# Mutating a minibinder against an Actinomadura alpha/beta hydrolase

The surface covered on this target, an alpha/beta hydrolase from Actinomadura, is a largely hydrophobic group of helices beside a beta strand. An 88-residue minibinder lays two helices against it and adds a strand of its own.

Target sequence, possibly one domain of the protein: MSRLRLFRHTVPLMLVAAMVAVAPPARAGTNVHEGSIDGAPYRVEVPSHWNGTLLLWSHGAYSLEFPAPSEIALTNHPATKQWLLDHGYALAASQYRTARGWGVVESGLKDQIGLLDWFTANIGKPRRTISAGASAGGLVAALCVRLRWDTRG

Starting binder: DDEDFRRFMLLVLRVARDLFRELEAAEGDPRERRLFRRGIRLAERLIEFVEESDEFDEEARENIYDRFEEILEVLARAGAAVFVYPLD

Computed backbone of the complex, before any changes:
Amino acid sequence: MSRLRLFRHTVPLMLVAAMVAVAPPARAGTNVHEGSIDGAPYRVEVPSHWNGTLLLWSHGAYSLEFPAPSEIALTNHPATKQWLLDHGYALAASQYRTARGWGVVESGLKDQIGLLDWFTANIGKPRRTISAGASAGGLVAALCVRLRWDTRG
Amino acid sequence: DDEDFRRFMLLVLRVARDLFRELEAAEGDPRERRLFRRGIRLAERLIEFVEESDEFDEEARENIYDRFEEILEVLARAGAAVFVYPLD
Repeated sequence: MSRLRLFRHTVPLMLVAAMVAVAPPARAGTNVHEGSIDGAPYRVEVPSHWNGTLLLWSHGAYSLEFPAPSEIALTNHPATKQWLLDHGYALAASQYRTARGWGVVESGLKDQIGLLDWFTANIGKPRRTISAGASAGGLVAALCVRLRWDTRG
Repeated sequence: DDEDFRRFMLLVLRVARDLFRELEAAEGDPRERRLFRRGIRLAERLIEFVEESDEFDEEARENIYDRFEEILEVLARAGAAVFVYPLD
């Protein structure tokens, strides 16, 4: 059903080396979009040389022990974020209306789907969309796929 | 209604169970494997409870949500793993 895999980048080494040797900064500009949809804050970053792939990032539950970051996270790590932007990936993430308990699932699903709809309407339809997440965000990411297949009319 | 709640809750719980199964299978550390096995058992027991329940009044739904929080606590310990799916 869903293809659940730990993501590993498999770009051929020669291709990566050739791009580094030839291309000056592929990240000459990144368009940042911030706002709120139905009370859920969001962040979107689109590189000027967008490759047509959108990564929709789902964060996990926040708490006093694991507080929400001041900038909405678009990946699990800043280096990963920078690598994806440098390679032309657009990134989007909702902070959800609520990220506690059951609300992580209910709000996270609705708010991530709403953000995807916003992206299509305001930026453009991606050639490919990847749903990704860590921790409870992995559950949200998987459910986004299932709802697109099973329940979206 | 109760059948819509049952259907959605089972979808969520079955996906959570499958995530824990994948986490356990990929994990080399015995402590972490035991943690993920606990996640599997929590999900399986709650799936059974939801399947066997006749109705889902407010008290029943709150009890299910409280038990679901235990599952979220196990997922929080899996912060290093990233799950990736093609959406389209």

All structures and binding effects here are computed, not measured.

Binder helix 1 (F8 to L19) covers target W102, V105, L109, L139, L143 and R146. Helix 3 (Y65 to L75) meets target G101, W102, V105, S135, A136 and L139. The binder's strand (V82 to L87) forms backbone hydrogen bonds with target R5, T129, S131 and G133.

Each variant is compared with its parent, the best design so far. Mutations are always in the binder, and target residues are identified as such.

## M9→F and Y65→K

Is this variant affinity-enhancing, affinity-reducing or neutral?

Prediction: Neutral, so the parent stays. Both new side chains rest against target W102, as the old ones do. Lysine's long hydrocarbon stem may stand in for tyrosine beside the indole ring.

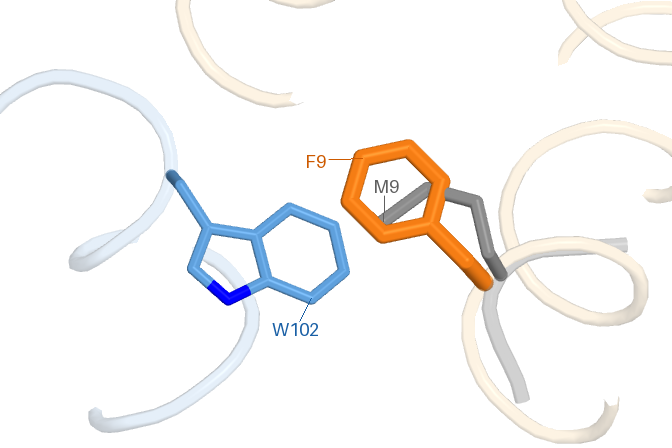
M9→F beside target W102, with the old side chain gray, the new one orange and the target blue. These views use one predicted model apiece and draw its polar contacts as dashes; a bond that most other predictions lack is treated as absent in the text.

## Y65→K, F68→A, V84→I and Y85→L

Do these mutations affect how the binder binds?

Prediction: They seem to, as binding weakens. A68 keeps target W102 but loses V105 and L139. In the strand, I84 loses the backbone bond to target R5, and L85 no longer reaches target L4 or V145. Either region could be responsible.

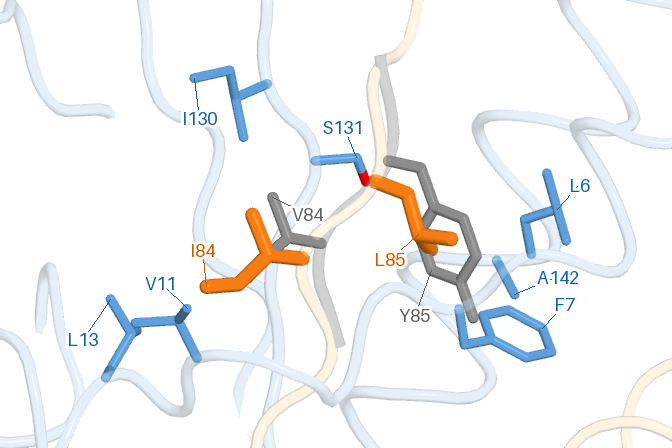
Y85→L and V84→I near target F7, I130, S131 and A142.

## Y65→R, L72→M, L75→I and V84→M

Would swapping these in be an upgrade for binding?

Prediction: No, a large downgrade. M72 and M84 gain packing partners, but position 75 loses its backbone hydrogen bond to target S135, and position 84 its bond to target R5. Extra hydrophobic contact may not compensate for poorer backbone alignment.

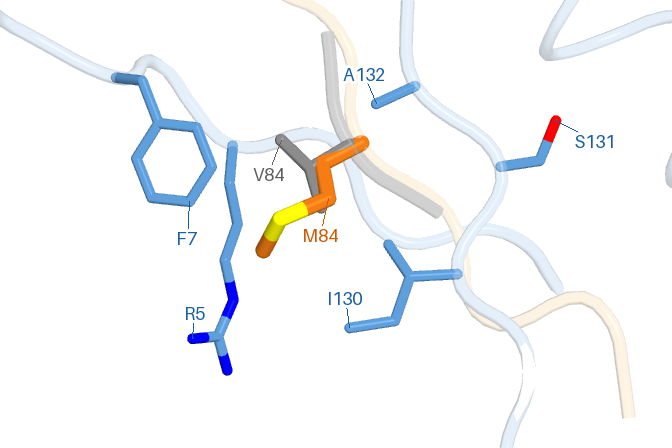
V84→M near target R5, F7, I130 and A132.

## E69→W, L75→E, Y85→E and P86→W

Do these mutations disrupt association with the target?

Prediction: Yes, severely. No reliable bound structure emerges, so the new contacts are unknown. In the parent, L75 lies against target A136 and L139, and Y85 against target A141, A142 and V145. Burying charged glutamates there would plausibly be costly.

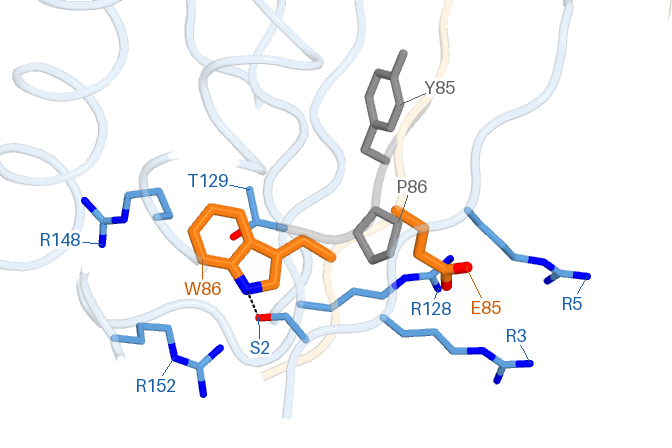
Y85→E and P86→W with target R3, R128, T129 and R148.

## D18→N and A81→L

Does this pair enhance affinity, reduce it or leave it alone?

Prediction: It reduces affinity. Position 18 in helix 1 has no lasting target contact either way, and loop position 81 only grazes target G133 to S135 even as leucine. The contacts do not explain the decline.

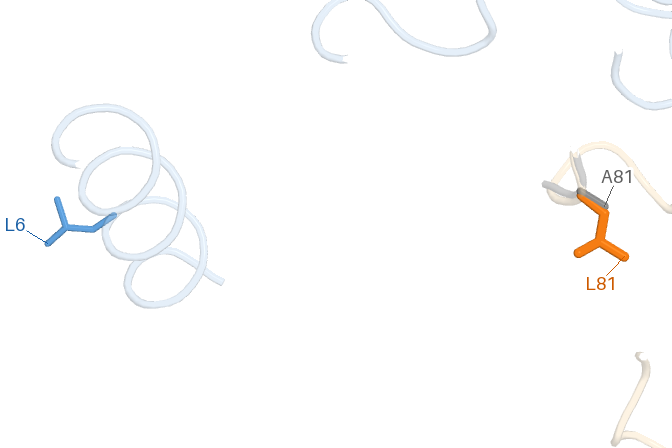
A81→L beside target L6.

## F68→A and L75→I

Do these helix 3 mutations make a difference to binding?

Prediction: They appear to, as binding weakens greatly. The binder can no longer be placed with confidence. The parent's F68 and L75 both touch target L139, so removing a ring while adding a beta-branched residue may unseat the helix.

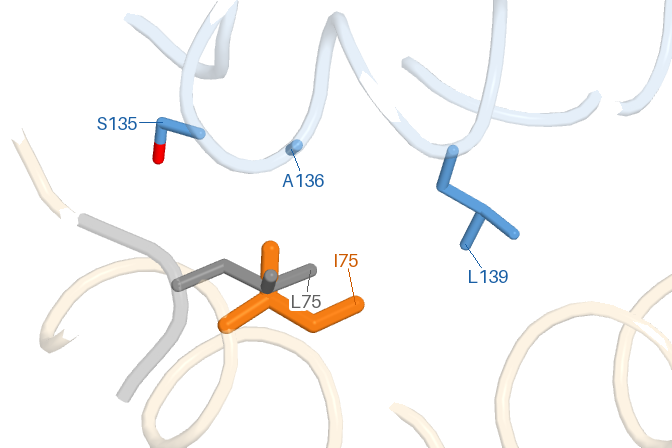
L75→I with target S135, A136 and L139.

## E22→A, Y65→K, F68→A and G79→P

Suppose these four go in together: is that an upgrade?

Prediction: No, a steep downgrade. A68 again touches only target W102, and binder F8 loses that tryptophan. A22 gives up a faint contact with target L4, while proline may constrain the loop at 79. No single cause is isolated.

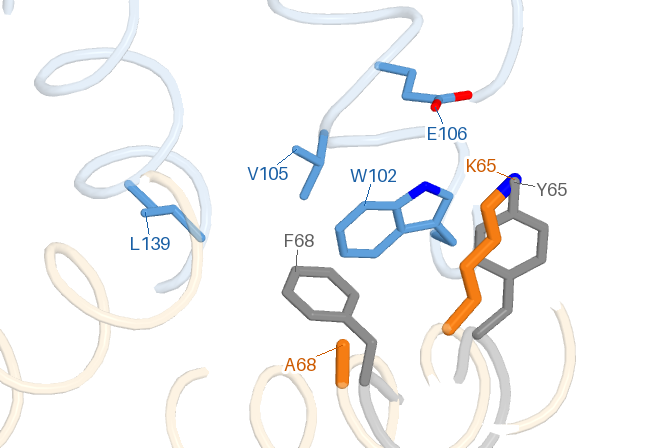
F68→A and Y65→K near target W102, V105 and L139.

## E22→V and Y65→H

Does this pair disrupt the binder's association?

Prediction: Yes, association is weakened. H65 keeps its packing against target W102 and adds a hydrogen bond, while V22 in helix 1 stops brushing target L4. Losing the glutamate's charge may matter, but the contacts offer no clear reason.

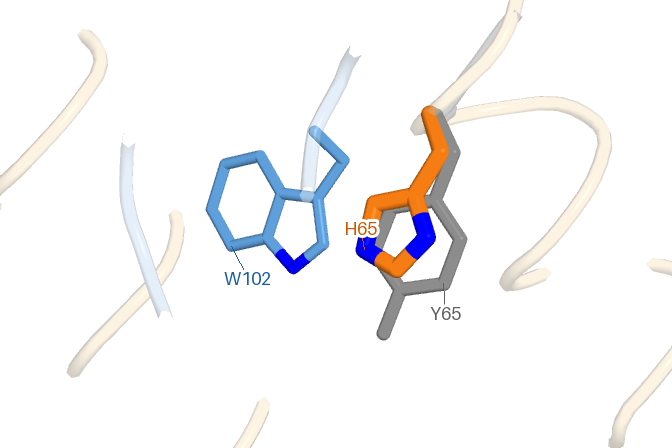
Y65→H beside target W102.

## Y65→F and F83→Y

Would you class this variant as affinity-enhancing, affinity-reducing or neutral?

Prediction: Affinity-reducing. F65 still meets target W102. In the strand, Y83 keeps target G133 and G138 and adds L6. Neither position loses a contact, though the new hydroxyl may be poorly accommodated.

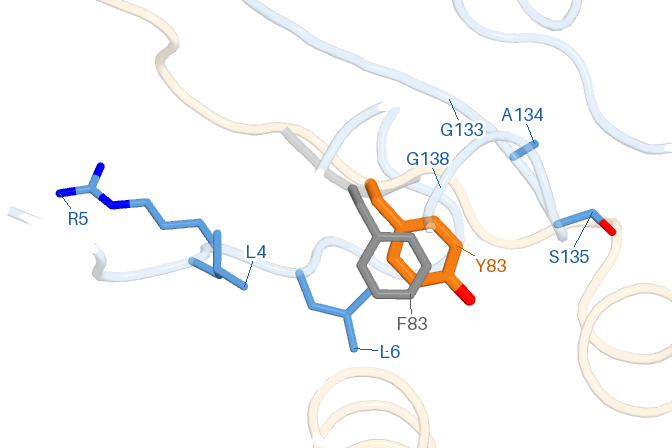
F83→Y near target L6, G133 and G138.

## Y65→W, L75→F, Y85→F and D88→S

Does this combination affect binding?

Prediction: It seems to, with binding much weaker. F85 loses target L4, and S88 loses target R128 along with the acidic side chain that could attract it. Binder M9 and V12 also leave target W102, perhaps displaced by the bulkier helix 3.

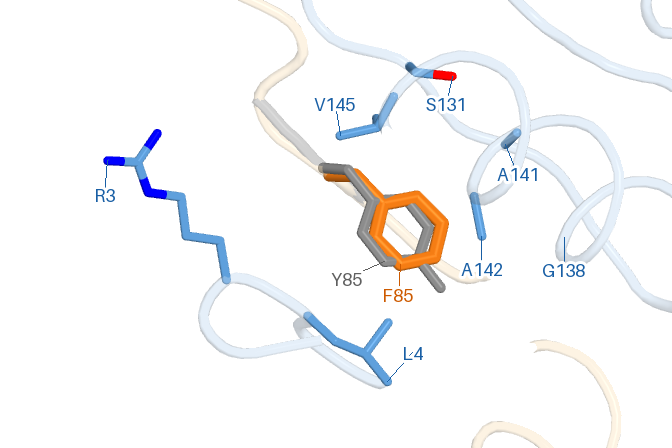
Y85→F with target L4, A141, A142 and V145.

## E22→L and E69→N

Would this exchange upgrade binding?

Prediction: No, it is a major downgrade. N69 in helix 3 only skims target G101, where glutamate packs, and L22 loses its light touch on target L4. Removing two negative charges may also reduce attraction to this arginine-rich target.

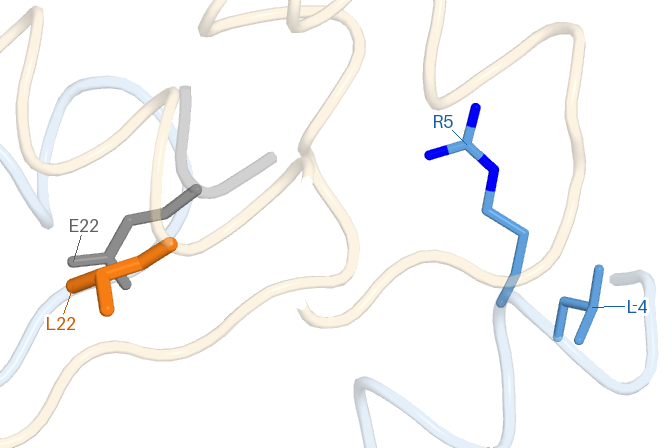
E22→L near target L4 and R5.

## Y65→M and F83→Y

Is association disrupted by these mutations?

Prediction: Yes, strongly. M65 stays against target W102, and Y83 again adds target L6. This variant differs from Y65→F with F83→Y only at 65, so methionine appears poorer than phenylalanine in that setting, although the contacts do not show why.

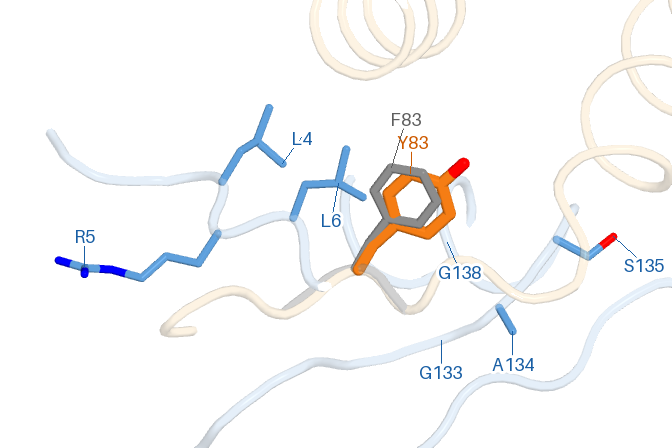
F83→Y among target L6, G133, S135 and G138.

## D1→G and D18→E

Is this pair affinity-enhancing, affinity-reducing or neutral?

Prediction: Affinity-enhancing, and this variant becomes the parent. Neither position holds a steady target contact before or after, so the interface gives no explanation. Glutamate suits helices better than aspartate and might stabilize helix 1, but the two effects are not separated.

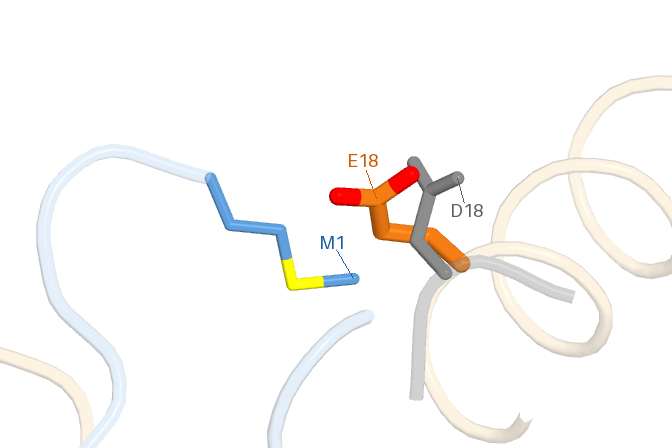
D18→E with target M1.

## V12→I, Y65→K, A80→G and P86→E

Do these mutations change how well the binder binds?

Prediction: Apparently so, as binding weakens. I12 retains valine's partners, and E86 forms a salt bridge with target R128. However, binder D88 loses its contact with that arginine and its hydrogen bonds to target T129, suggesting that one interaction displaces others.

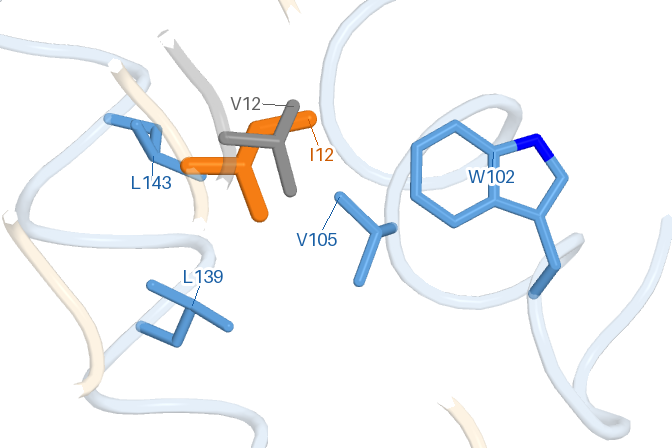
V12→I among target W102, V105, L139 and L143.

## F83→Y and L87→I

Suppose both strand mutations are made: is binding upgraded?

Prediction: No, it is sharply downgraded. Y83 loses the backbone bond to target G133 and the packing against target L6 and G138. I87 no longer reaches target L116 or C144. The strand probably sits less snugly.

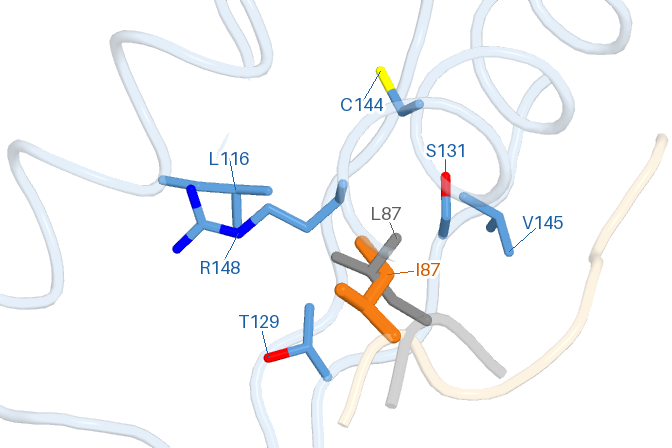
L87→I with target L116, T129, C144 and V145.

## A16→I, F68→G, R77→I and P86→Q

Does this set disrupt association?

Prediction: Yes, badly. Q86 gains target S2 and R128, but G68 scarcely reaches target W102. Binder F8 also loses that tryptophan, and binder L75 loses target L139. Glycine may both leave a cavity and loosen helix 3.

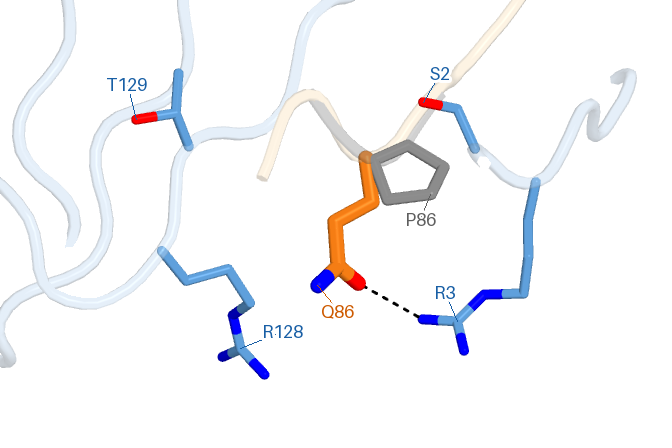
P86→Q near target S2, R128 and T129.

## A16→L, L19→M, Y65→K and F68→V

Do these mutations enhance affinity, reduce it or have no effect?

Prediction: They enhance it, and this variant becomes the parent. V68 loses target V105 and L139 just as alanine does, so those contacts are not essential. In helix 1, the larger L16 meets target L139, M19 adds target G138, and V12 gains target L139. K65 stays against target W102, whose backbone now bonds to binder E69. Helix 1 may fill the space that phenylalanine vacates, but credit belongs to the set.

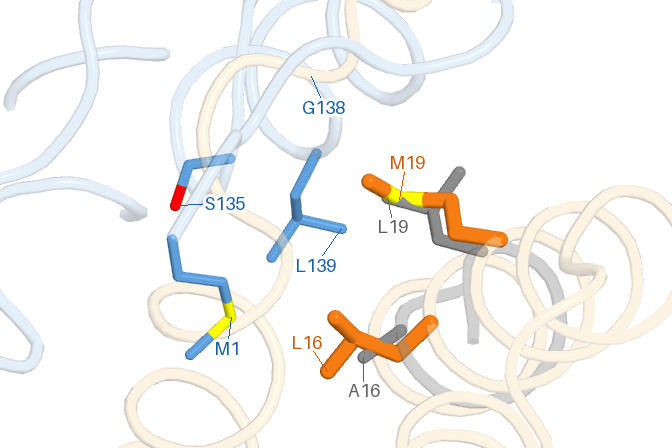
L19→M and A16→L near target S135, G138 and L139.

## A26→S and V82→I

Does this pair affect binding?

Prediction: It doesn't appear to, and the parent stays. S26 in helix 1 gains a hydrogen bond to target R8, while I82 keeps target W57 and N76 and adds A134. More contacts need not mean better predicted binding.

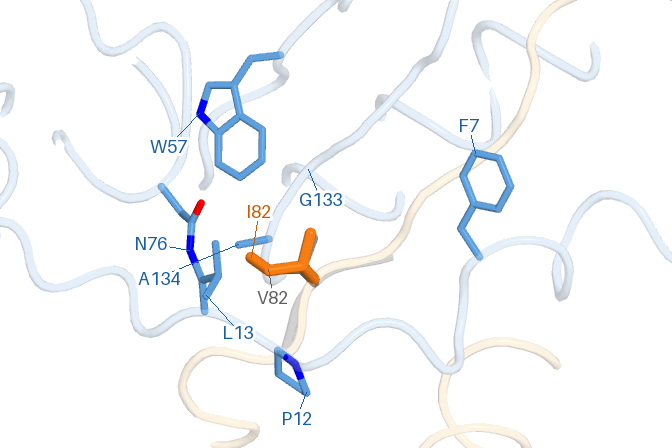
V82→I with target W57, N76 and A134.

## The resulting design

The best design carries D1→G, A16→L, D18→E, L19→M, Y65→K and F68→V. It is predicted to bind better than the start, with a confidently modelled interface.

Final binder: GDEDFRRFMLLVLRVLREMFRELEAAEGDPRERRLFRRGIRLAERLIEFVEESDEFDEEARENIKDRVEEILEVLARAGAAVFVYPLD

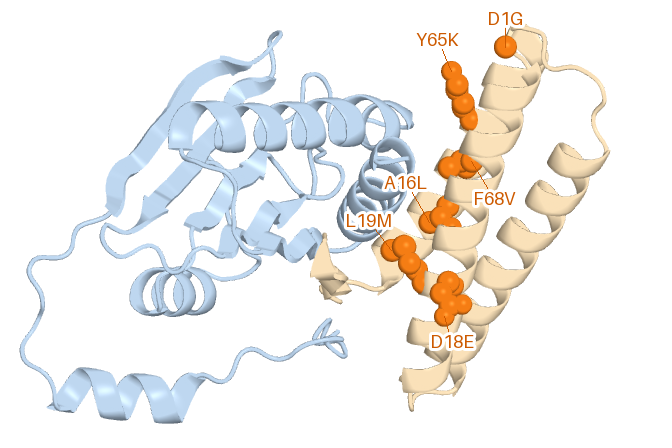
The final complex, with the target pale blue, the binder pale orange and the mutated side chains as orange spheres.

## What this target wants from a binder

The predictions favor hydrophobic cover over target W102, L139 and L143, supplied by binder F8, M9, L11, V12, V15, L16, M19 and V68. Lysine is acceptable at 65, and E69 bonds to the backbone of target W102. Valine serves at 68 alongside L16 and M19, whereas every variant with alanine or glycine there fares worse.

They also favor a strand paired with target T129, S131 and G133, carrying valine or isoleucine at 82, phenylalanine at 83, tyrosine at 85 and leucine at 87. They argue against tyrosine at 83, charges in the hydrophobic patch, and replacing E22, E69, L75, V84 or P86. Because every variant combines mutations, these preferences for single positions remain inferences.